Engineer: The target is the Paenibacillus UPF0102 protein UB51_13115, or possibly one domain of it: MNGQMHNNTRKQKGAAAEEAAALHLIAEGYHILDRNWRCRSGELDIVACKDDVIVIVEVRSRTGNTTQFGTPAESVNARKMSQVRKTAEVYLYYKQIETQTIRFDVMAVNLNKELTVLKMEHILDAF

The starting design is a 65-residue minibinder: QLKKYKKKGKEYWEYYKEIARVFEKKRKGEKLSKKEEKLYKRMKRLFGPNADKIIKTLEKALKAQ

Modelled complex:
């Protein structure tokens, strides 16, 4: 029962990574439509748009000094990809957004132990 | 046209504009409220020495929208 301190640290890491990702996206010219949108099918971390393209951004984070590209934090497995795609379809239906162009990106965020961003990689068309 | 999408995300946009405004006040030497100071410190912690550069870019992007 004593996993609460670990859960709080993971929540803080996730929140920091997501905030950094959202700010980074805005600096890249995206408009944020929603964050942490949930339905029965799953969860969307960030829903954004740019140039008439709806972009679903999955935020992946890790702690430490590694800068190795291609780590598990930068990869989204096939089951997660399928879940996010299905959830995005539900999102568009409920929001009555009729765009036909949807893109799925990954934002990989490396944080130090103080939750300061060390590196961010925006991987377009990740899945 | 993105008008519908941008209208929907307006409250997120106002939050990010507040961040940009707080950094502008800090650059000008203006006094920050307690709420503004907390926001400033949180962004400085999040981005470290790059915070001012990142928020300047964010401000420019927000004005272009």
């Amino acid at each position: 029962m004593n996993g609460q301190m670990h859960n709080n640290t993971r929540k803080q890491k996730g929140a920091a990574a997501e905030e950094a990702a959202a700010l980074h996206l805005i600096a890249e010219g995206y408009h944020i439509l929603d964050r942490n949108w949930r339905c029965r099918s799953g969860e969307l971390d960030i829903v954004a748009c740019k140039d008439d393209v709806i972009v679903i951004v999955e935020v992946r984070s890790r702690t430490g000094n590694t800068t190795q590209f291609g780590t598990p934090a930068e990869s989204v497995n096939a089951r997660k990809m399928s879940q996010v795609r299905k959830t995005a379809e539900v999102y568009l239906y409920y929001k009555q957004i009729e765009t036909q162009t949807i893109r799925f990106d990954v934002m990989a965020v490396n944080l130090n132990k103080e939750l300061t961003v060390l590196k961010m990689e925006h991987i377009l068309d990740a899945f | 046209q993105l008008k519908k999408y941008k209208k929907k995300g307006k409250e997120y946009w106002e939050y990010y504009k507040e961040i940009a405004r707080v950094f502008e006040k800090k650059r000008k030497g203006e006094k920050l409220s307690k709420k503004e100071e907390k926001l400033y410190k949180r962004m400085k912690r999040l981005f470290g020495p790059n915070a001012d550069k990142i928020i300047k870019t964010l401000e420019k992007a927000l004005k272009a929208q």

Where do they meet?

Analyst: The binder's three helices gather around a target helix bearing Glu19, Ala20, Leu23, Ile26 and Ala27. Its opening loop and first helix meet the target strand from His31 to Arg35, and its second helix reaches the target loop at Val117. These structures and all effects on binding come from computation, not experiment.

Engineer: The first round changes binder Ile55 to Phe. What happens to binding?

Analyst: Decline, and the predicted drop is large. Ile55, in the third helix, has no consistent target contact. Phe reaches target Leu23, but binder Met43 loses that same residue, so the ring may crowd existing packing.

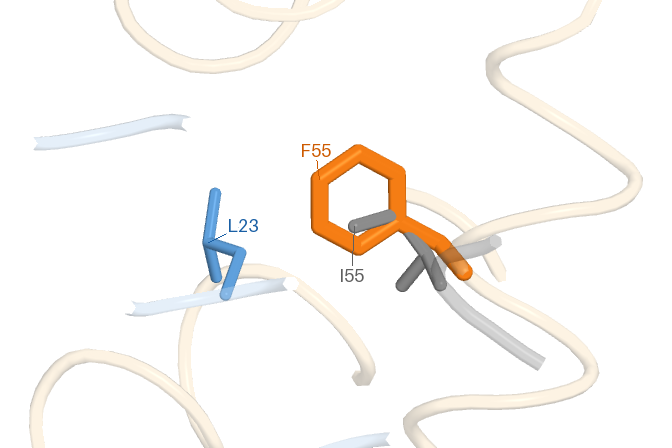
Ile55 to Phe beside target Leu23, with the old side chain gray, the new one orange and the target blue. In every panel, a dashed line is a polar contact in that particular model; some don't hold up in repeat predictions, and the text doesn't count them.

Engineer: Would the binder bind better or worse after Tyr16 to Asp?

Analyst: Far worse, by prediction. From the first helix, Tyr16 rests on target Leu23 and Ile26 and hydrogen-bonds to Arg35. The Asp variant cannot be placed reliably, so its contacts are unknown, but a short, charged side chain seems ill suited to that hydrophobic patch.

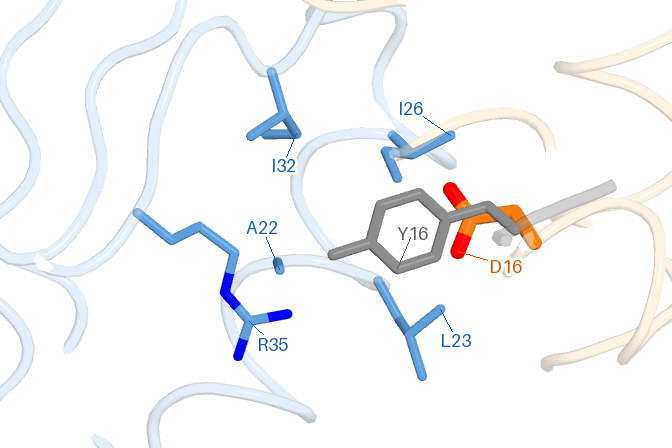
Tyr16 to Asp, with target Leu23, Ile26 and Arg35.

Engineer: Does Tyr5 to Glu weaken or strengthen the binder's grip?

Analyst: Neither; the modelled grip is essentially unchanged, and Tyr stays. In the opening loop, Tyr5 lies against target Leu33, Cys49, Ile54 and Ile97. Glu instead forms a salt bridge with target Lys95, which may offset both the lost packing and its closeness to the target's negative Asp34.

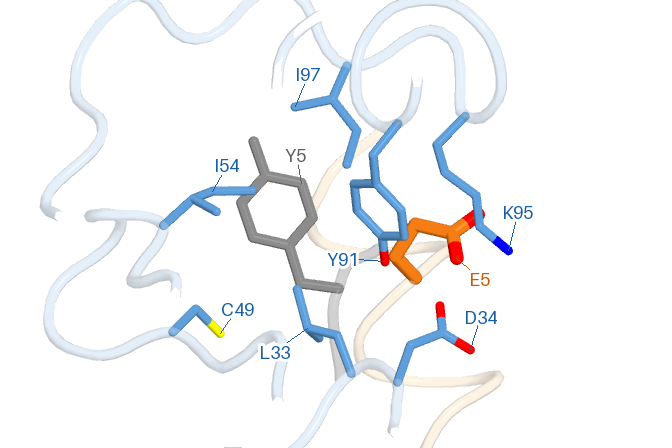
Tyr5 to Glu, with target Leu33, Asp34, Lys95 and Ile97.

Engineer: Is binder Leu46 to Ile likely to reinforce the interaction?

Analyst: No, it is expected to undermine it. Leu46, in the second helix, touches target Ala16, Glu19, Ala20 and Val117. Ile keeps the backbone hydrogen bond to Val117 but packs only against Glu19. Branching nearer the backbone probably fits this surface less well.

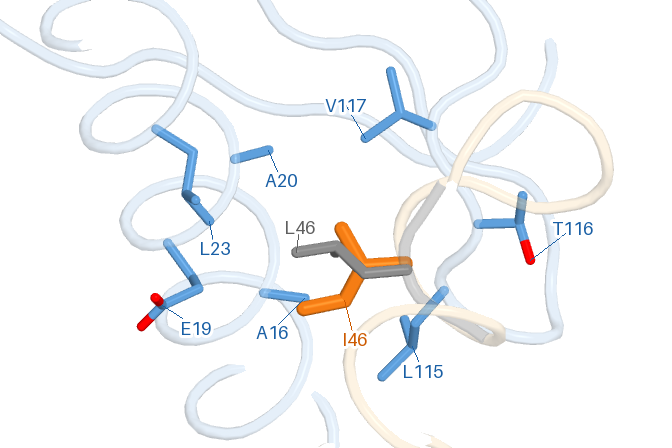
Leu46 to Ile, with target Ala16, Glu19, Ala20 and Val117.

Engineer: Would the Phe47 to Tyr variant bind better or worse than the running best?

Analyst: Much worse, in the prediction. Both rings reach from the second helix to target Ala20, Leu23 and Val117, so the contacts don't explain it. One possibility is the cost of burying a hydroxyl without a hydrogen-bond partner.

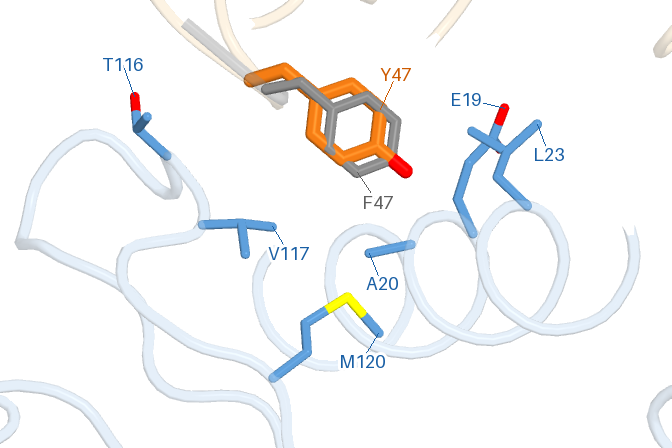
Phe47 to Tyr, with target Ala20, Leu23 and Val117.

Engineer: Is binder Ala61 to Leu favourable or unfavourable?

Analyst: Unfavourable for predicted binding. Either residue touches target Ala27 from the third helix. With Leu, the opening loop gains some packing, but binder Leu58 leaves target Leu23 and binder Lys6 loses its backbone hydrogen bond to target His31. The added bulk may shift how the binder sits.

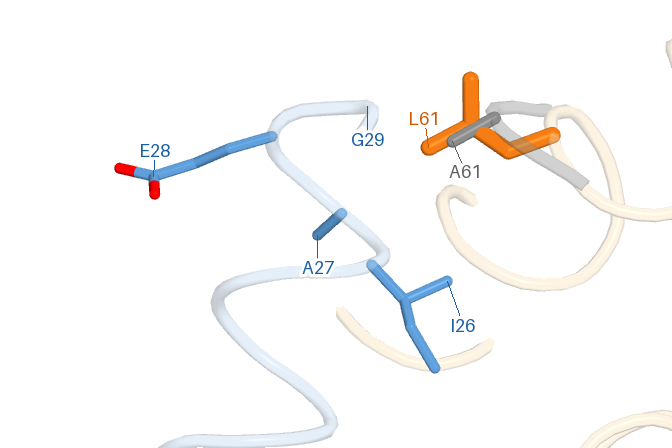
Ala61 to Leu, with target Ile26 and Ala27.

Engineer: Sum up the consequence of binder Leu62 to Lys.

Analyst: A steep decline in computed binding. Leu62, in the third helix, covers target Ile26, whereas Lys finds no lasting partner. Binder Trp13 picks up Ile26, but binder Met43 loses target Glu19 and Leu23. A flexible, charged side chain apparently cannot maintain this hydrophobic cluster.

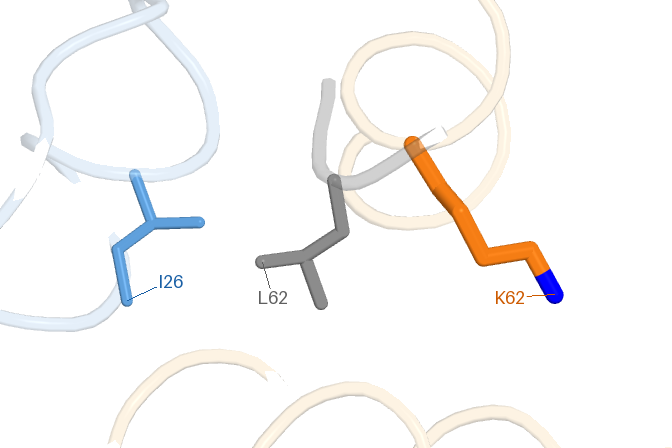
Leu62 to Lys, with target Ile26.

Engineer: Would the binder do better or worse after Tyr16 to Gln?

Analyst: Far worse, as modelled. Gln still meets target Leu23 and Ile26, but the hydrogen bond to Arg35 goes, along with some contacts elsewhere. Taken with the Asp result, this suggests the position benefits from Tyr's combination of a broad ring and a far-reaching hydroxyl.

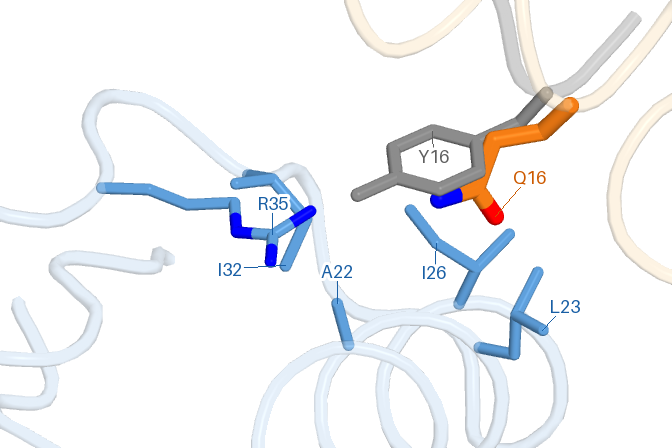
Tyr16 to Gln, with target Leu23, Ile26 and Arg35.

Engineer: Does Phe47 to Ile loosen or tighten the binder's hold?

Analyst: It loosens the predicted hold greatly. Where Phe spans target Ala20, Leu23 and Val117, Ile only grazes Leu23, and binder Leu46 also loses its packing against Val117. Hydrophobicity without the ring's reach seems insufficient.

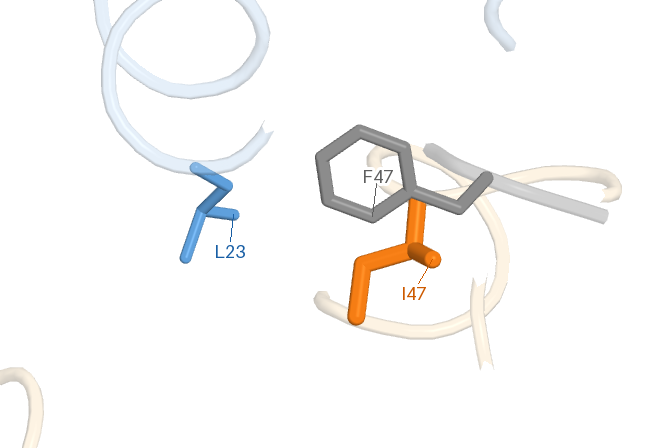
Phe47 to Ile near target Leu23, with the old binder laid onto the new pose.

Engineer: Is the interaction likely to be reinforced by binder Tyr12 to Leu?

Analyst: Yes, it is predicted to be stronger, and this becomes the running best. In the first helix, Leu keeps Tyr's packing against target Ile32, Asp34 and Arg35, but gives up Leu33 and the hydrogen bond to Arg35's backbone. The salt bridge from binder Arg42 to target Glu19 also disappears. These losses don't account for a gain; perhaps the smaller residue sits more comfortably on the strand.

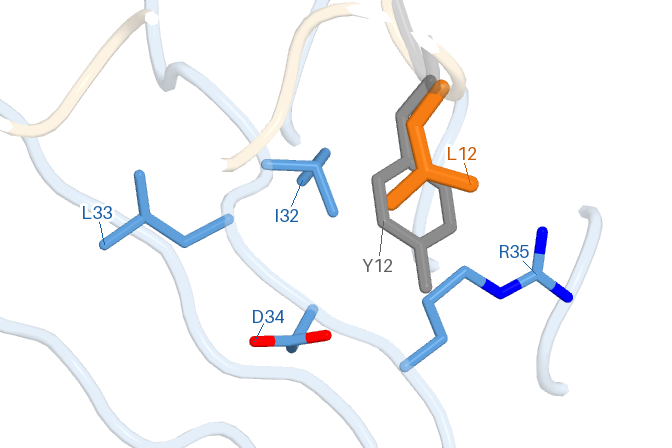
Tyr12 to Leu, with target Ile32, Leu33, Asp34 and Arg35.

Engineer: Would adding Lys8 to Leu make the binder better or worse than that running best?

Analyst: Better, by prediction, so it is carried forward with Leu12. In the opening loop, Lys8 only brushes target Leu33 and Lys95. Leu settles against target Leu33 and Ile97 and makes a backbone hydrogen bond to His31, while binder Gly9 pairs its backbone with Leu33's. A nonpolar anchor plausibly draws the loop onto the strand.

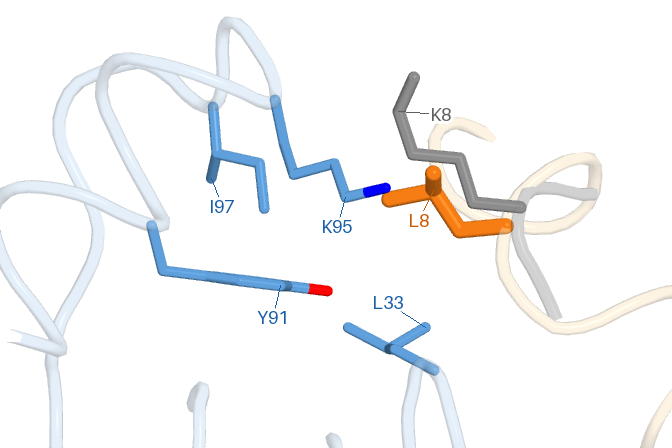
Lys8 to Leu, with target Leu33, Lys95 and Ile97.

Engineer: State whether binder Ile19 to Met is favourable or unfavourable.

Analyst: Unfavourable, as computed. Ile19, in the first helix, skims target Glu19 and Leu23. Met engages Leu23 more fully, but binder Tyr16 loses target Ile32, and binder Leu2 loses target Cys49 and Lys50. As with Phe55, pressing another side chain onto Leu23 may disturb more than it adds.

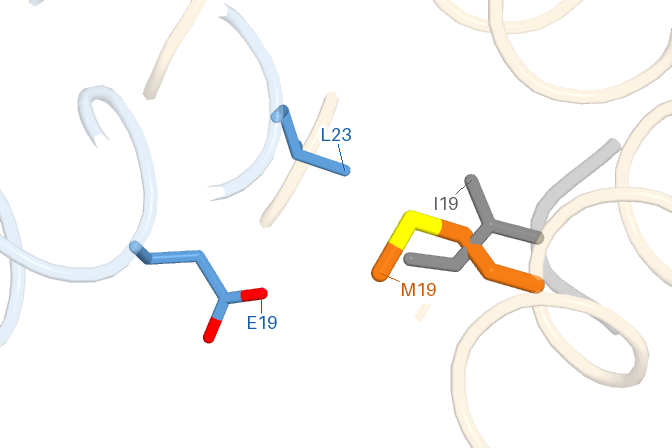
Ile19 to Met, with target Glu19 and Leu23.

Engineer: What effect is expected from binder Thr57 to Lys?

Analyst: None, so Thr stays. Thr57, in the third helix, lightly touches target Ala27; Lys packs there and forms a salt bridge with target Glu28. Such pairs often yield little when water competes for the charges, which may apply here.

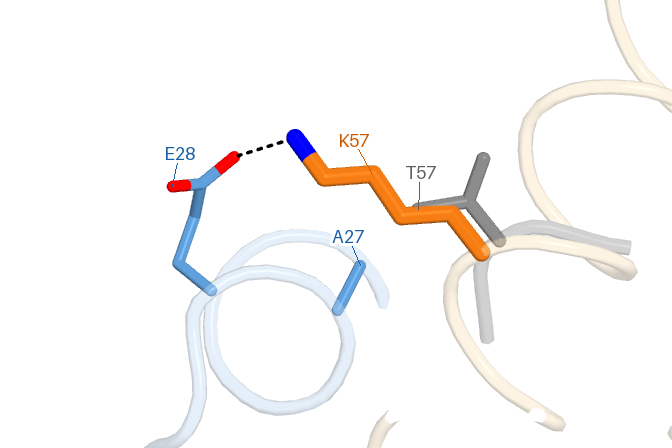
Thr57 to Lys, with target Ala27 and Glu28.

Engineer: Would the binder bind better or worse after Gln1 to Met?

Analyst: Neither; predicted binding is similar, and Gln remains. The terminal Gln hardly reaches target Asp51 and Asp52, while Met lies against Cys49 and Asp52. Binder Leu2 and Tyr5 shed some packing, so the loop may simply be trading contacts.

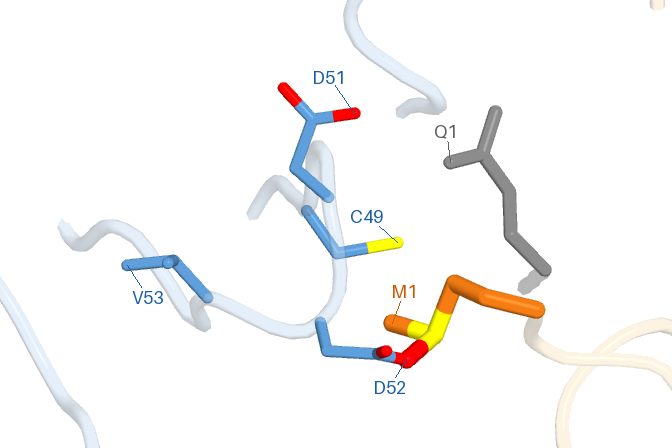
Gln1 to Met, with target Cys49, Asp51 and Asp52.

Engineer: Does Phe47 to Ala weaken or strengthen the binder's grip?

Analyst: It weakens the modelled grip severely. Ala retains none of the ring's contacts with target Ala20, Leu23 and Val117, and binder Arg45 loses its backbone hydrogen bond to target Thr116. The ring probably also helps seat the second helix against that loop.

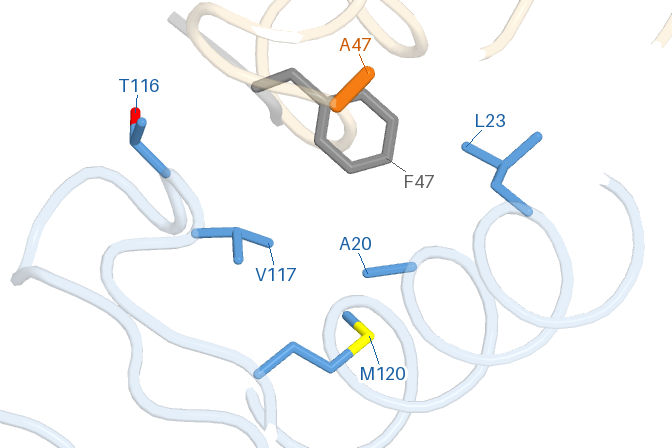
Phe47 to Ala, with target Ala20, Leu23, Thr116 and Val117.

Engineer: Is binder Leu58 to Val likely to reinforce the interaction?

Analyst: Yes, a gain is predicted, and Val58 joins Leu8 and Leu12 in the running best. It keeps Leu's contacts with target Leu23 and Ile26 and adds Ala27, which binder Ala61 gives up. Binder Gln65 also gains packing against target His31. The shorter side chain may let the third helix settle more snugly.

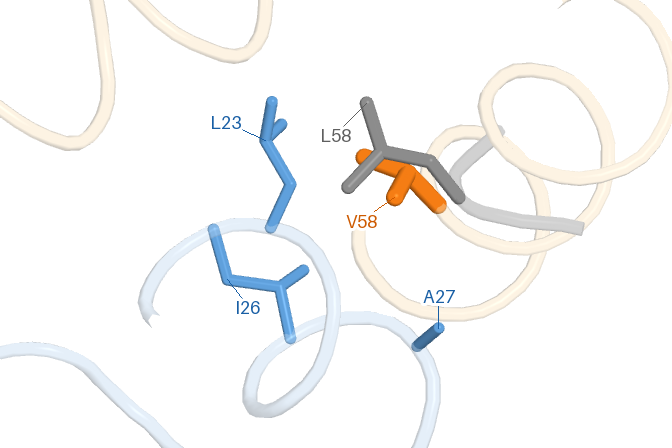
Leu58 to Val, with target Leu23, Ile26 and Ala27.

Engineer: Would the Phe47 to Trp variant bind better or worse than the running best?

Analyst: Neither; it is computed to be about the same, so Phe stays. Trp preserves the contacts with target Ala20, Leu23 and Val117 and adds Met120, while binder Trp13 and Tyr16 lose packing on the target strand. A larger aromatic appears to fit, so size alone is unlikely to explain the Tyr result.

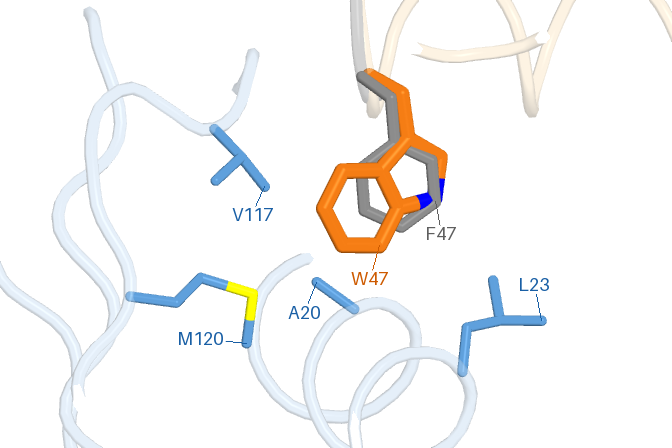
Phe47 to Trp, with target Ala20, Leu23, Val117 and Met120.

Engineer: Is binder Leu2 to His favourable or unfavourable?

Analyst: Neither; it looks neutral in the prediction and is not kept. Leu2 leans on target Asp52, while His has no stable contact. That packing at the loop's tip seems to contribute little.

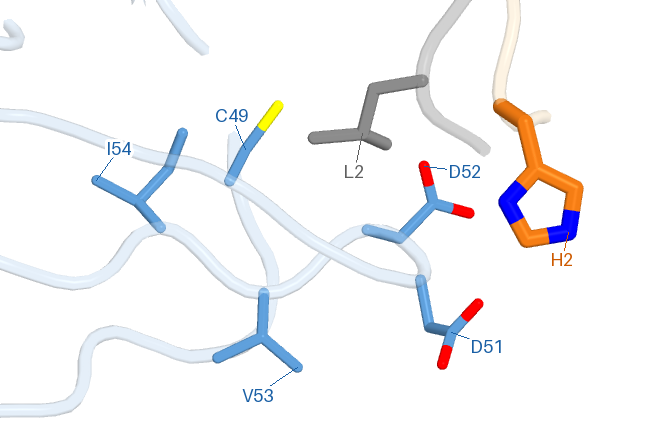
Leu2 to His, with target Cys49, Asp52 and Ile54.

Engineer: Give the predicted consequence of binder Gln1 to Gly.

Analyst: None, and Gln is retained. Both residues merely graze target Asp52. With Met also neutral, this terminal side chain appears to matter little.

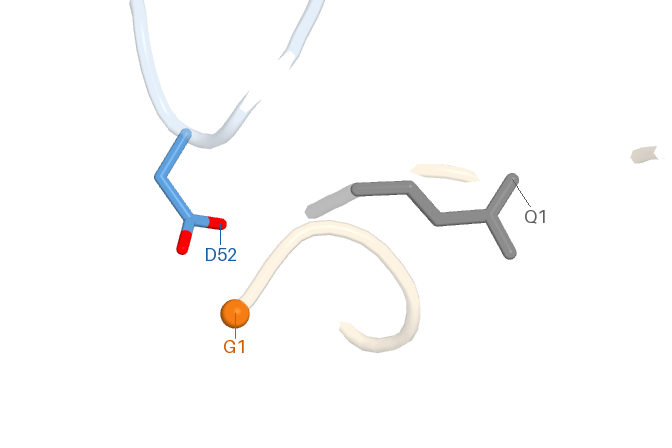
Gln1 to Gly near target Asp52, with the old binder laid onto the new pose.

Engineer: Which design is best overall?

Analyst: The one combining Lys8 to Leu, Tyr12 to Leu and Leu58 to Val. Its predicted binding is far better than the starting design's, and its interface is modelled with confidence. Its sequence is: QLKKYKKLGKELWEYYKEIARVFEKKRKGEKLSKKEEKLYKRMKRLFGPNADKIIKTVEKALKAQ

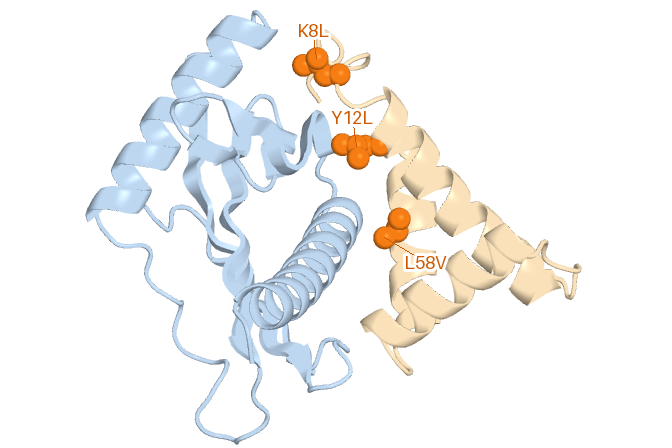
The final complex, with the target pale blue, the binder pale orange and the side chains that differ from the start as orange spheres.

Engineer: What does this target want from a binder?

Analyst: The predictions favour closely fitted hydrophobic packing around target Ala20, Leu23, Ile26 and Val117. On the binder, that means Leu46, Phe or Trp at 47, a compact Val58 and Leu62, plus Tyr16, which also hydrogen-bonds to target Arg35. Along the target strand, they favour Leu at binder positions 8 and 12, with binder Gly9 pairing backbones with target Leu33. Binder positions 1, 2, 5 and 57 tolerate the mutations tried, and the new salt bridges bring no clear gain.

They argue against Ala, Ile or Tyr at binder position 47, Asp or Gln at 16, Ile at 46 and Lys at 62. They also disfavour longer or bulkier residues at 19, 55 and 61, where added contacts come with the loss of existing ones.